Engineer: The binder covers a helical surface toward the C-terminal end of a DUF447 family protein from Pseudomonadota, where aliphatic side chains are interspersed with polar and charged ones.

The target sequence is MPELIYETVVTTRDAAGRVHIAPMGVRYLGDEVVLMPFRPSQTLANIEAGGCAVLNLLTEVRVFAGCVTGRRDWPTLPLDDGSPGVPPFPGVRLAAALGHAALRLVHHDQGAERPVLRLARVHEATHAPFAGLNRAQAAVIEGAVLVSRLHLLPADKVERELAYLQIAIDKTAGPAELEAWGWLLQAVAAHAARSAAGPAAGPAEPPASGVSWGRPGR

The starting design, a 64-residue minibinder of two helices joined by a loop, is MRRRARRILRNARKFLKEFYKESEKGNFSERFKKMVRKNFKKLMKALREARKEERRLRRERRRR

In silico complex, binder last:
Amino acid sequence: MPELIYETVVTTRDAAGRVHIAPMGVRYLGDEVVLMPFRPSQTLANIEAGGCAVLNLLTEVRVFAGCVTGRRDWPTLPLDDGSPGVPPFPGVRLAAALGHAALRLVHHDQGAERPVLRLARVHEATHAPFAGLNRAQAAVIEGAVLVSRLHLLPADKVERELAYLQIAIDKTAGPAELEAWGWLLQAVAAHAARSAAGPAAGPAEPPASGVSWGRPGR
Amino acid sequence: MRRRARRILRNARKFLKEFYKESEKGNFSERFKKMVRKNFKKLMKALREARKEERRLRRERRRR
């Protein structure tokens, strides 16, 4: 069945407190946020171990494009509201988030090839207004999905889809969207050059992480 | 802002140099080369215009 899936960025921490930032298609079930990461996933491992995550809603598409092109270090902020006697939530939000939700794991179906995580909202806040839909931002997100799947797709299909997406970039992109799009084009160029030189020529492309953007299950 | 824009411009020029070297090997279609050229030209133009406007606004504040 088709479902409404929202493209977001989820932030998690490992046991050492290291932050992991991953684009994630999420679903909503009432008040709960539903994640269905493909194995393996650092986001999945972090939630399994710590039971916590932060949902980030944002239009800063350099985060999406960056995460699939090896640029994973993005500014974060703590979720400490300063209330006396209340421990801080063990997680961070993106500084660029327009809004966030602090999440706690309440159900985990481990038996699926694609695990299902249901997370309850602990608290949430809005930090900046949503300016409206921008076509170039949508194109960057779609291009990031393509880049995450380059190892699965024929080059001519990738080029046709990029040519279509380029229309939105041409008409509605600002500098942030052009930079993000440039990183995606760089990744496509690097993949094409490696394919022309043979399988052993260059370093392996890093695997994508995230639910809707990861490799399909096998 | 000004250091970040300068860094982005430097990185874009470096990528284009390497891209054109690879294109001489026949690695890219003409359509793809056009997409890359257009995007980076627009990015560099947008960053240069943003820097010009920022300098203009700073001069106006100093006169006040």

Analyst: Every structure and binding effect here is computed, not measured. Each mutant is built on the running best and compared with it.

Engineer: The binder's M35, in helix 2, lies against the target's L162, A163 and Q166. What does M35H do?

Analyst: Computed binding goes down sharply, and the mutant has no reliable placement on the target. That largely nonpolar patch probably suits a flexible methionine better than a rigid, polar ring.

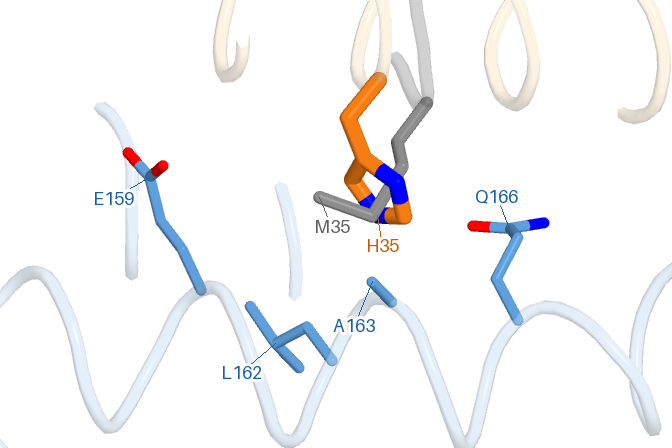
M35H near the target's E159, L162, A163 and Q166, with the binders superimposed, the old side chain gray, the new one orange and target residues blue. In every panel, a dashed line is a polar contact in that particular model; some don't hold up in repeat predictions, and the text doesn't count them.

Engineer: In helix 1, the binder's F19 rests on the target's A189. How does F19L fare?

Analyst: The modelled interaction gets much weaker, and the binder's position becomes uncertain. Leucine is also hydrophobic, but it may lack the reach and flat face needed to cover so small a residue.

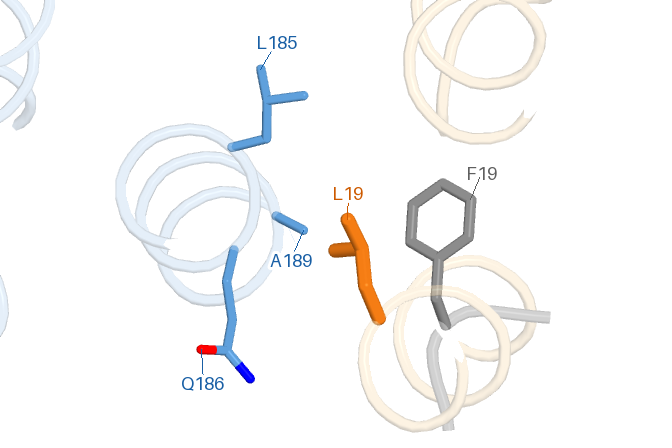
F19L with the target's L185, Q186 and A189.

Engineer: One turn earlier, the binder's F15 contacts the target's Q186 and A189. What about F15Y?

Analyst: Predicted affinity falls steeply, with no dependable binding arrangement. Tyrosine adds only a hydroxyl, so the site may have no room or hydrogen-bond partner for it.

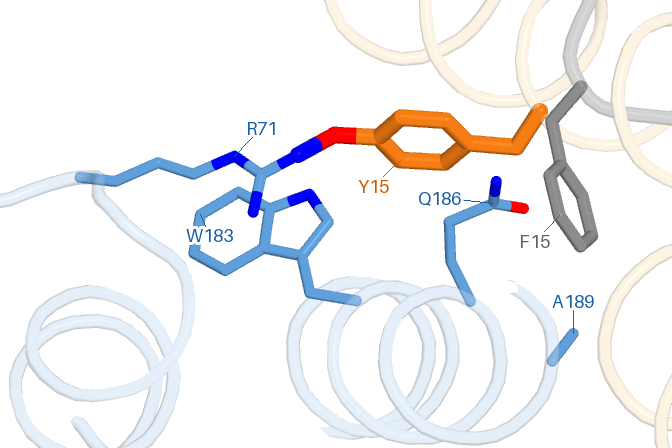
F15Y with the target's R71, W183, Q186 and A189.

Engineer: The binder's N39, in helix 2, hydrogen-bonds to the backbone of the target's L178 and touches W181 and L185. What happens with N39H?

Analyst: Computed binding goes up, and this mutant becomes the running best. H39 keeps those contacts, lies against L178, and adds hydrogen bonds to the target's Q166 and the backbone of G182. The binder's F32 and V36 lose touch with L185 in this model. The compact imidazole probably fills the site better while still satisfying its polar groups.

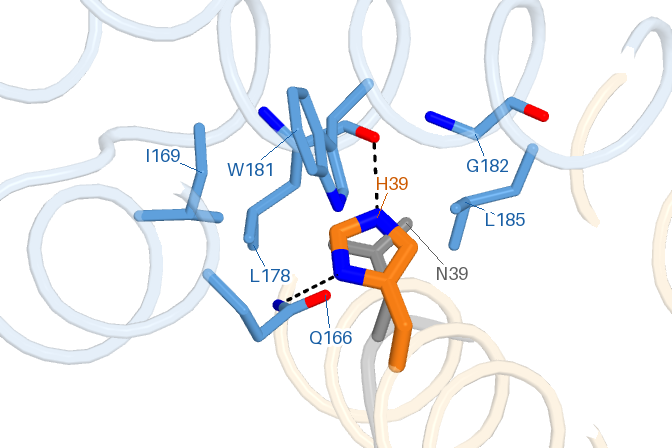
N39H with the target's Q166, L178, W181, G182 and L185.

Engineer: Further along helix 2, the binder's K42 forms a salt bridge with the target's D170 and leans on L178. And K42W?

Analyst: It is predicted to diminish binding greatly, and no convincing complex emerges. Lysine offers a nonpolar stem to the leucine and a positive tip to the aspartate. Tryptophan gives up the charge and may also be too bulky.

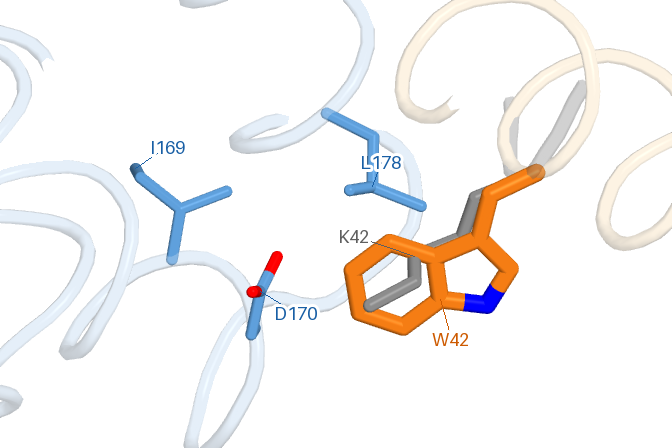
K42W with the target's I169, D170 and L178.

Engineer: Back at the binder's F15, against the target's Q186 and A189, what comes of F15L?

Analyst: The modelled interaction gets far weaker. L15 reaches Q186 but not A189. The binder's E22 and K25 gain contacts along that target helix, but its R4 loses a salt bridge to E179, N27 leaves A196, and R31 stops lying against E159. Taken with tyrosine, this suggests a site sensitive to shape as well as polarity.

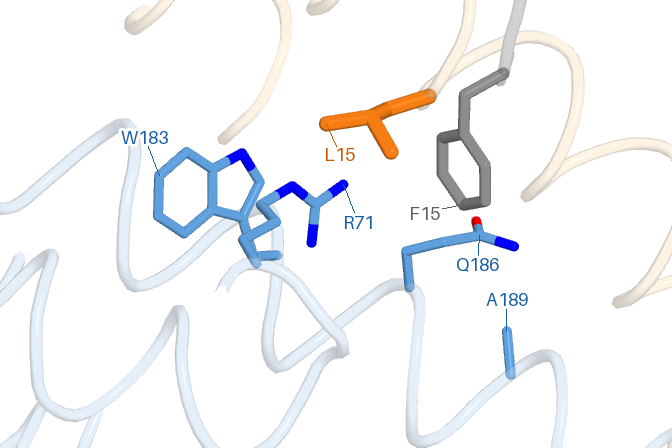
F15L with the target's R71, W183, Q186 and A189.

Engineer: What if the binder's F19, over the target's A189, is changed by F19R?

Analyst: Predicted affinity drops a long way, and the binder cannot be placed with confidence. Alanine offers nothing to offset a charge. Like leucine, arginine also lacks the phenyl ring, which may be what matters.

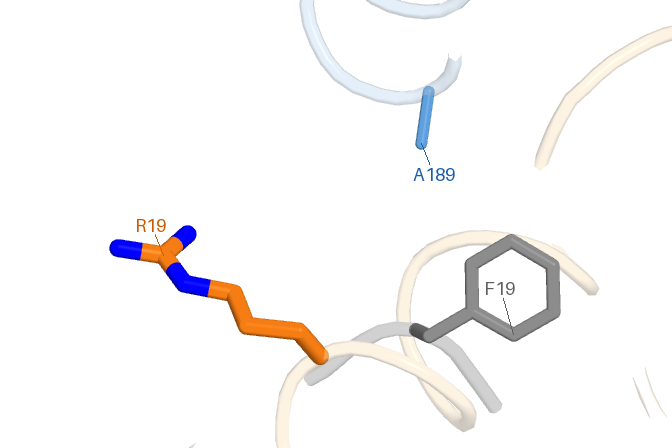
F19R near the target's A189, with the binders superimposed.

Engineer: In the binder's loop, F28 sits on the target's A189 and A192. How does F28W turn out?

Analyst: Computed binding goes down heavily. The binder docks differently, with W28 against the target's G174, P175 and L178. The larger indole probably fits poorly over the alanines.

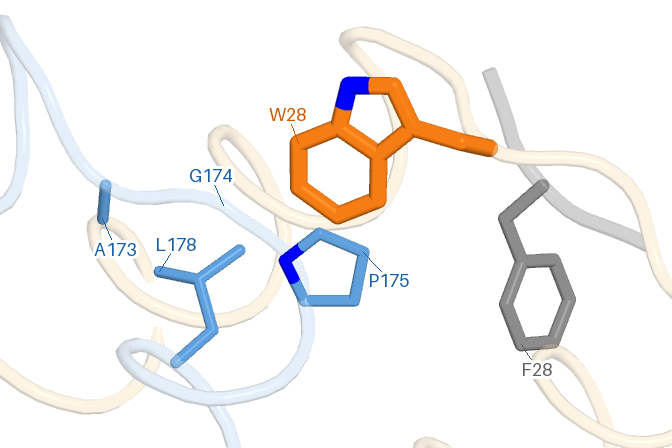
F28W with the target's A173, G174, P175 and L178, with the binders superimposed.

Engineer: Early in helix 1, the binder's I8 presses against the target's E179. What is the effect of I8A?

Analyst: Predicted affinity rises, so the running best now carries I8A+N39H. A8 only grazes E179, and no new contact explains the gain. Removing hydrophobic bulk may leave the carboxylate better solvated, and alanine also favors a helix.

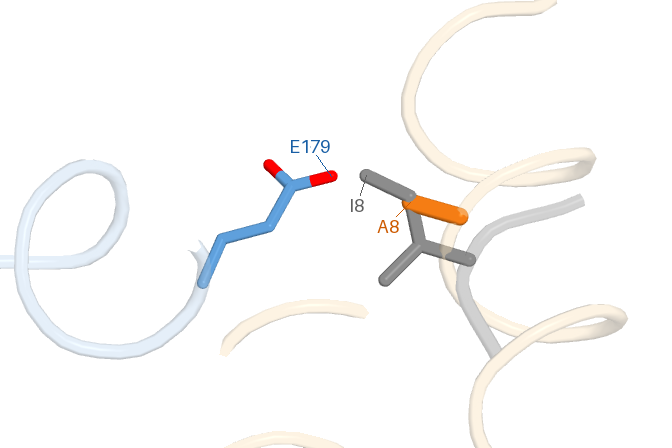
I8A with the target's E179.

Engineer: The binder's K38, in helix 2, makes a salt bridge to the target's D170. Does K38R change anything?

Analyst: Computed binding stays about level, and the running best keeps lysine. R38 makes the same bridge, so either positive group seems to serve.

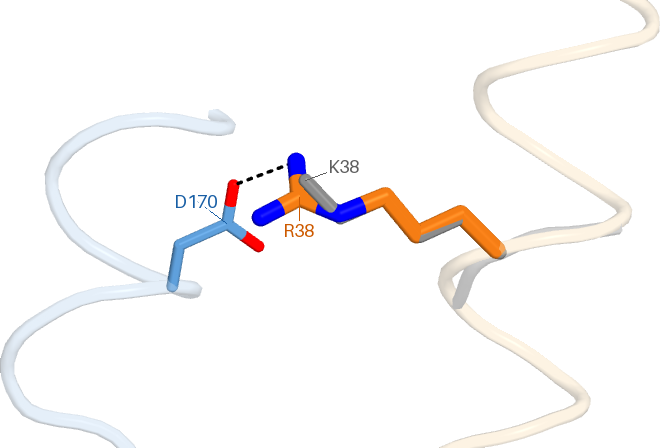
K38R with the target's D170.

Engineer: In the loop, the binder's N27 touches the target's A196. What does N27G give?

Analyst: The modelled interaction gets much weaker. G27 has no lasting contact with the target, and the binder takes up another position. The lost contact seems too small to explain that alone, so glycine may loosen the loop that presents F28.

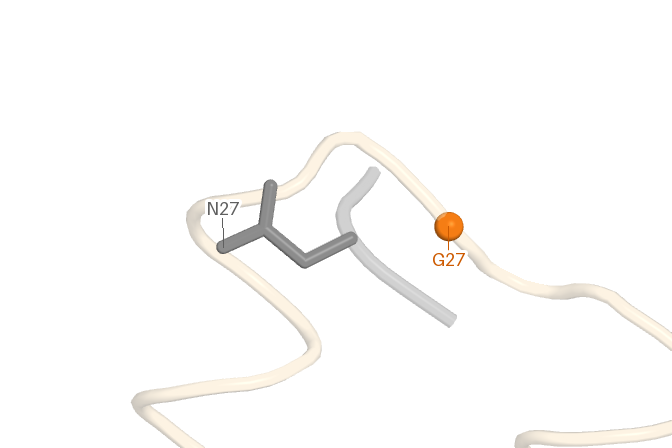
N27G with the binders superimposed and no target residue near enough to draw.

Engineer: Near the start of helix 1, the binder's R4 forms a salt bridge with the target's E179 but sits near the target's R62, a like charge. What about R4Y?

Analyst: Predicted affinity is essentially unchanged, and the substitution is not kept. Y4 lies against E179 and hydrogen-bonds to it. Those contacts and the relief from repulsion may roughly offset the lost salt bridge.

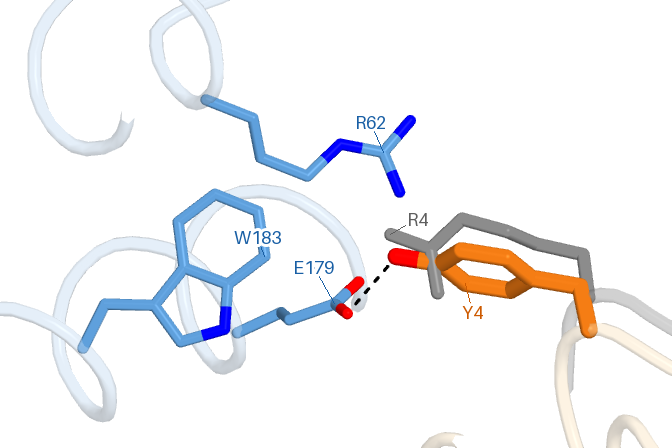
R4Y with the target's R62, E179 and W183.

Engineer: And F15Q, at the binder's phenylalanine that contacts the target's Q186 and A189?

Analyst: It is predicted to diminish binding severely. Q15 merely brushes the target's R71, G182, W183 and Q186. The binder's E22 and K25 again gain contacts, while N27, R31 and F32 lose packing against the target's A196, E159 and V188, respectively. Tyrosine, leucine and glutamine together point to a need for an unadorned aromatic ring.

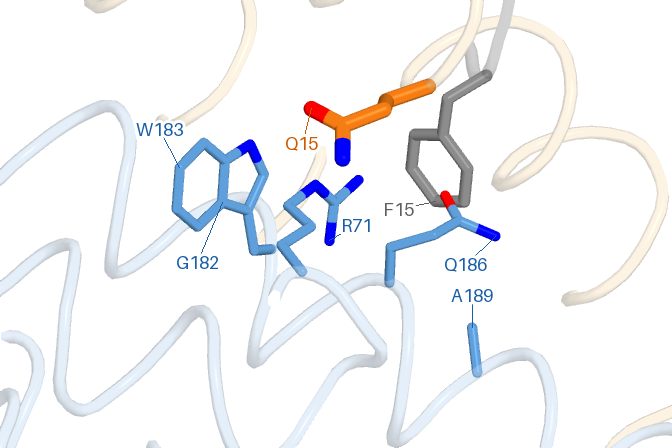
F15Q with the target's R71, G182, W183, Q186 and A189.

Engineer: Late in helix 1, the binder's E22 rests against the target's A193. How does E22I do?

Analyst: Computed binding goes down. I22 has no consistent contact with the target. The binder's F32 gains packing against the target's E159, but its K38 loses the salt bridge to D170. Hydrophobicity alone apparently does not secure a contact with A193.

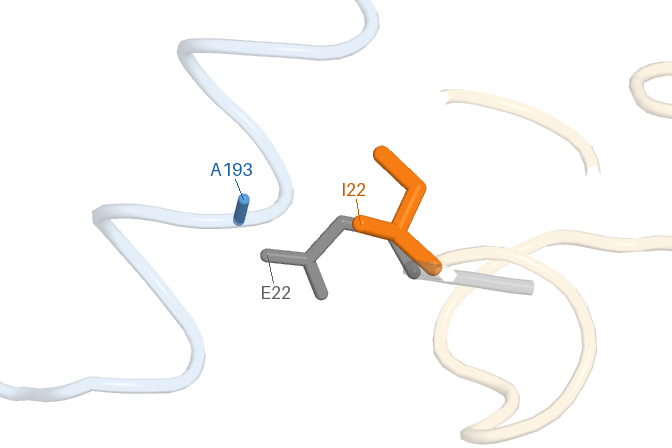
E22I with the target's A193.

Engineer: In helix 2, the binder's L43 nestles against the target's L178 and E179. What follows from L43M?

Analyst: Predicted affinity falls a great deal. The binder shifts, and M43 meets the target's L185 instead. Leucine's branched shape may hold this end of the helix in register better than a flexible, unbranched chain.

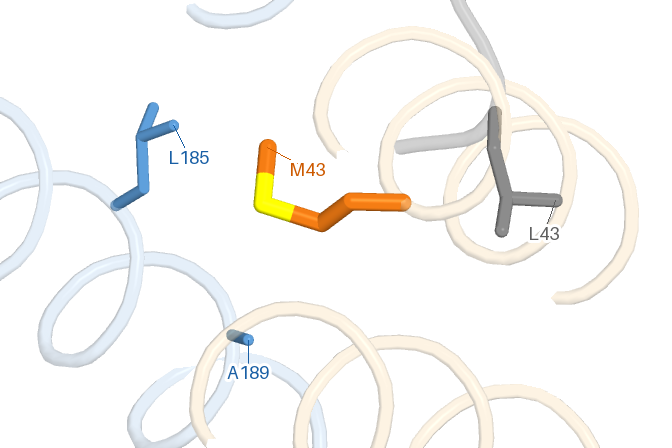
L43M with the target's L185 and A189, with the binders superimposed.

Engineer: The binder's H39 hydrogen-bonds to the target's Q166 and L178 backbone, and touches L178, W181 and L185. What does H39Y do?

Analyst: The modelled interaction gets far weaker, leaving no trustworthy docking. Tyrosine is probably too long for a site that accommodates asparagine and histidine, and its ring has no nitrogens to make their hydrogen bonds.

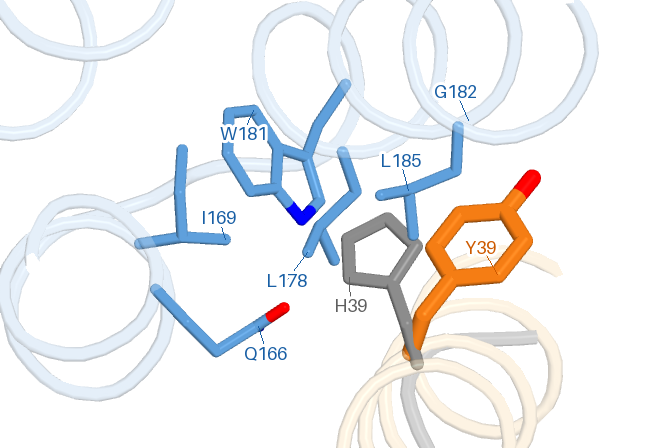
H39Y with the target's Q166, L178, W181, G182 and L185.

Engineer: What about E22F, where the binder's glutamate touches the target's A193?

Analyst: Computed binding goes down sharply. F22 does reach A193, but the binder's N27 and R31 lose packing against the target's A196 and E159, and its F32 trades A189 for E159. Both hydrophobic replacements seem to disturb the fit elsewhere. Glutamate's charge may help in this very basic binder, though the contacts don't establish that.

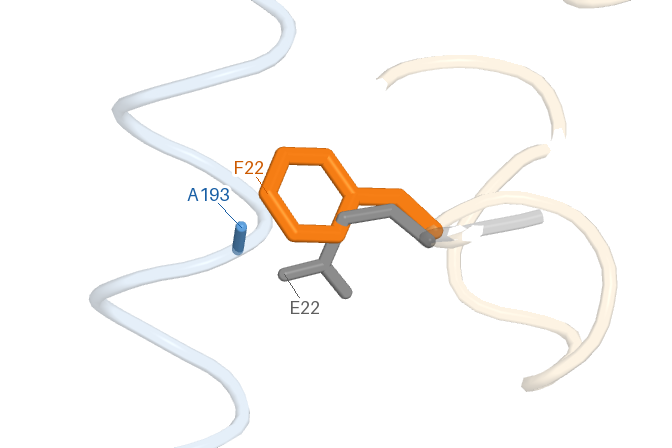
E22F with the target's A193.

Engineer: Which design is best overall?

Analyst: The one carrying I8A+N39H, which has a confidently modelled interface and higher predicted affinity than the start.

Its sequence is MRRRARRALRNARKFLKEFYKESEKGNFSERFKKMVRKHFKKLMKALREARKEERRLRRERRRR

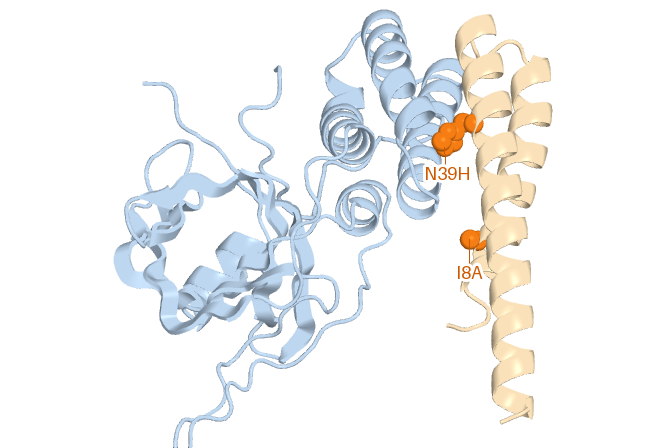
The whole final complex, with the target pale blue, the binder pale orange and the side chains that differ from the start as orange spheres.

Engineer: So what does this target want from a binder?

Analyst: The predictions favor phenylalanine at binder positions 15, 19 and 28, gathered around the target's A189. On helix 2, they favor methionine at 35 against the target's L162, A163 and Q166, and leucine at 43 against L178 and E179. Between them, position 39 does best with histidine, which combines packing with hydrogen bonds to the target's Q166 and L178 backbone. The binder's F32, V36 and F40 add nonpolar contacts, and its S29 and R31 engage the target's E159, but these are untested.

Near the target's D170, the predictions favor keeping lysine at binder position 42 and accept lysine or arginine at 38. Near the target's E179, they prefer alanine to isoleucine at 8 and tolerate arginine or tyrosine at 4. They argue against larger rings at 15, 28 and 39, tryptophan at 42, glycine at 27 and hydrophobic replacements for glutamate at 22. Even swaps that look conservative, such as leucine for phenylalanine or methionine for leucine, sharply diminish predicted binding at the packing positions tried.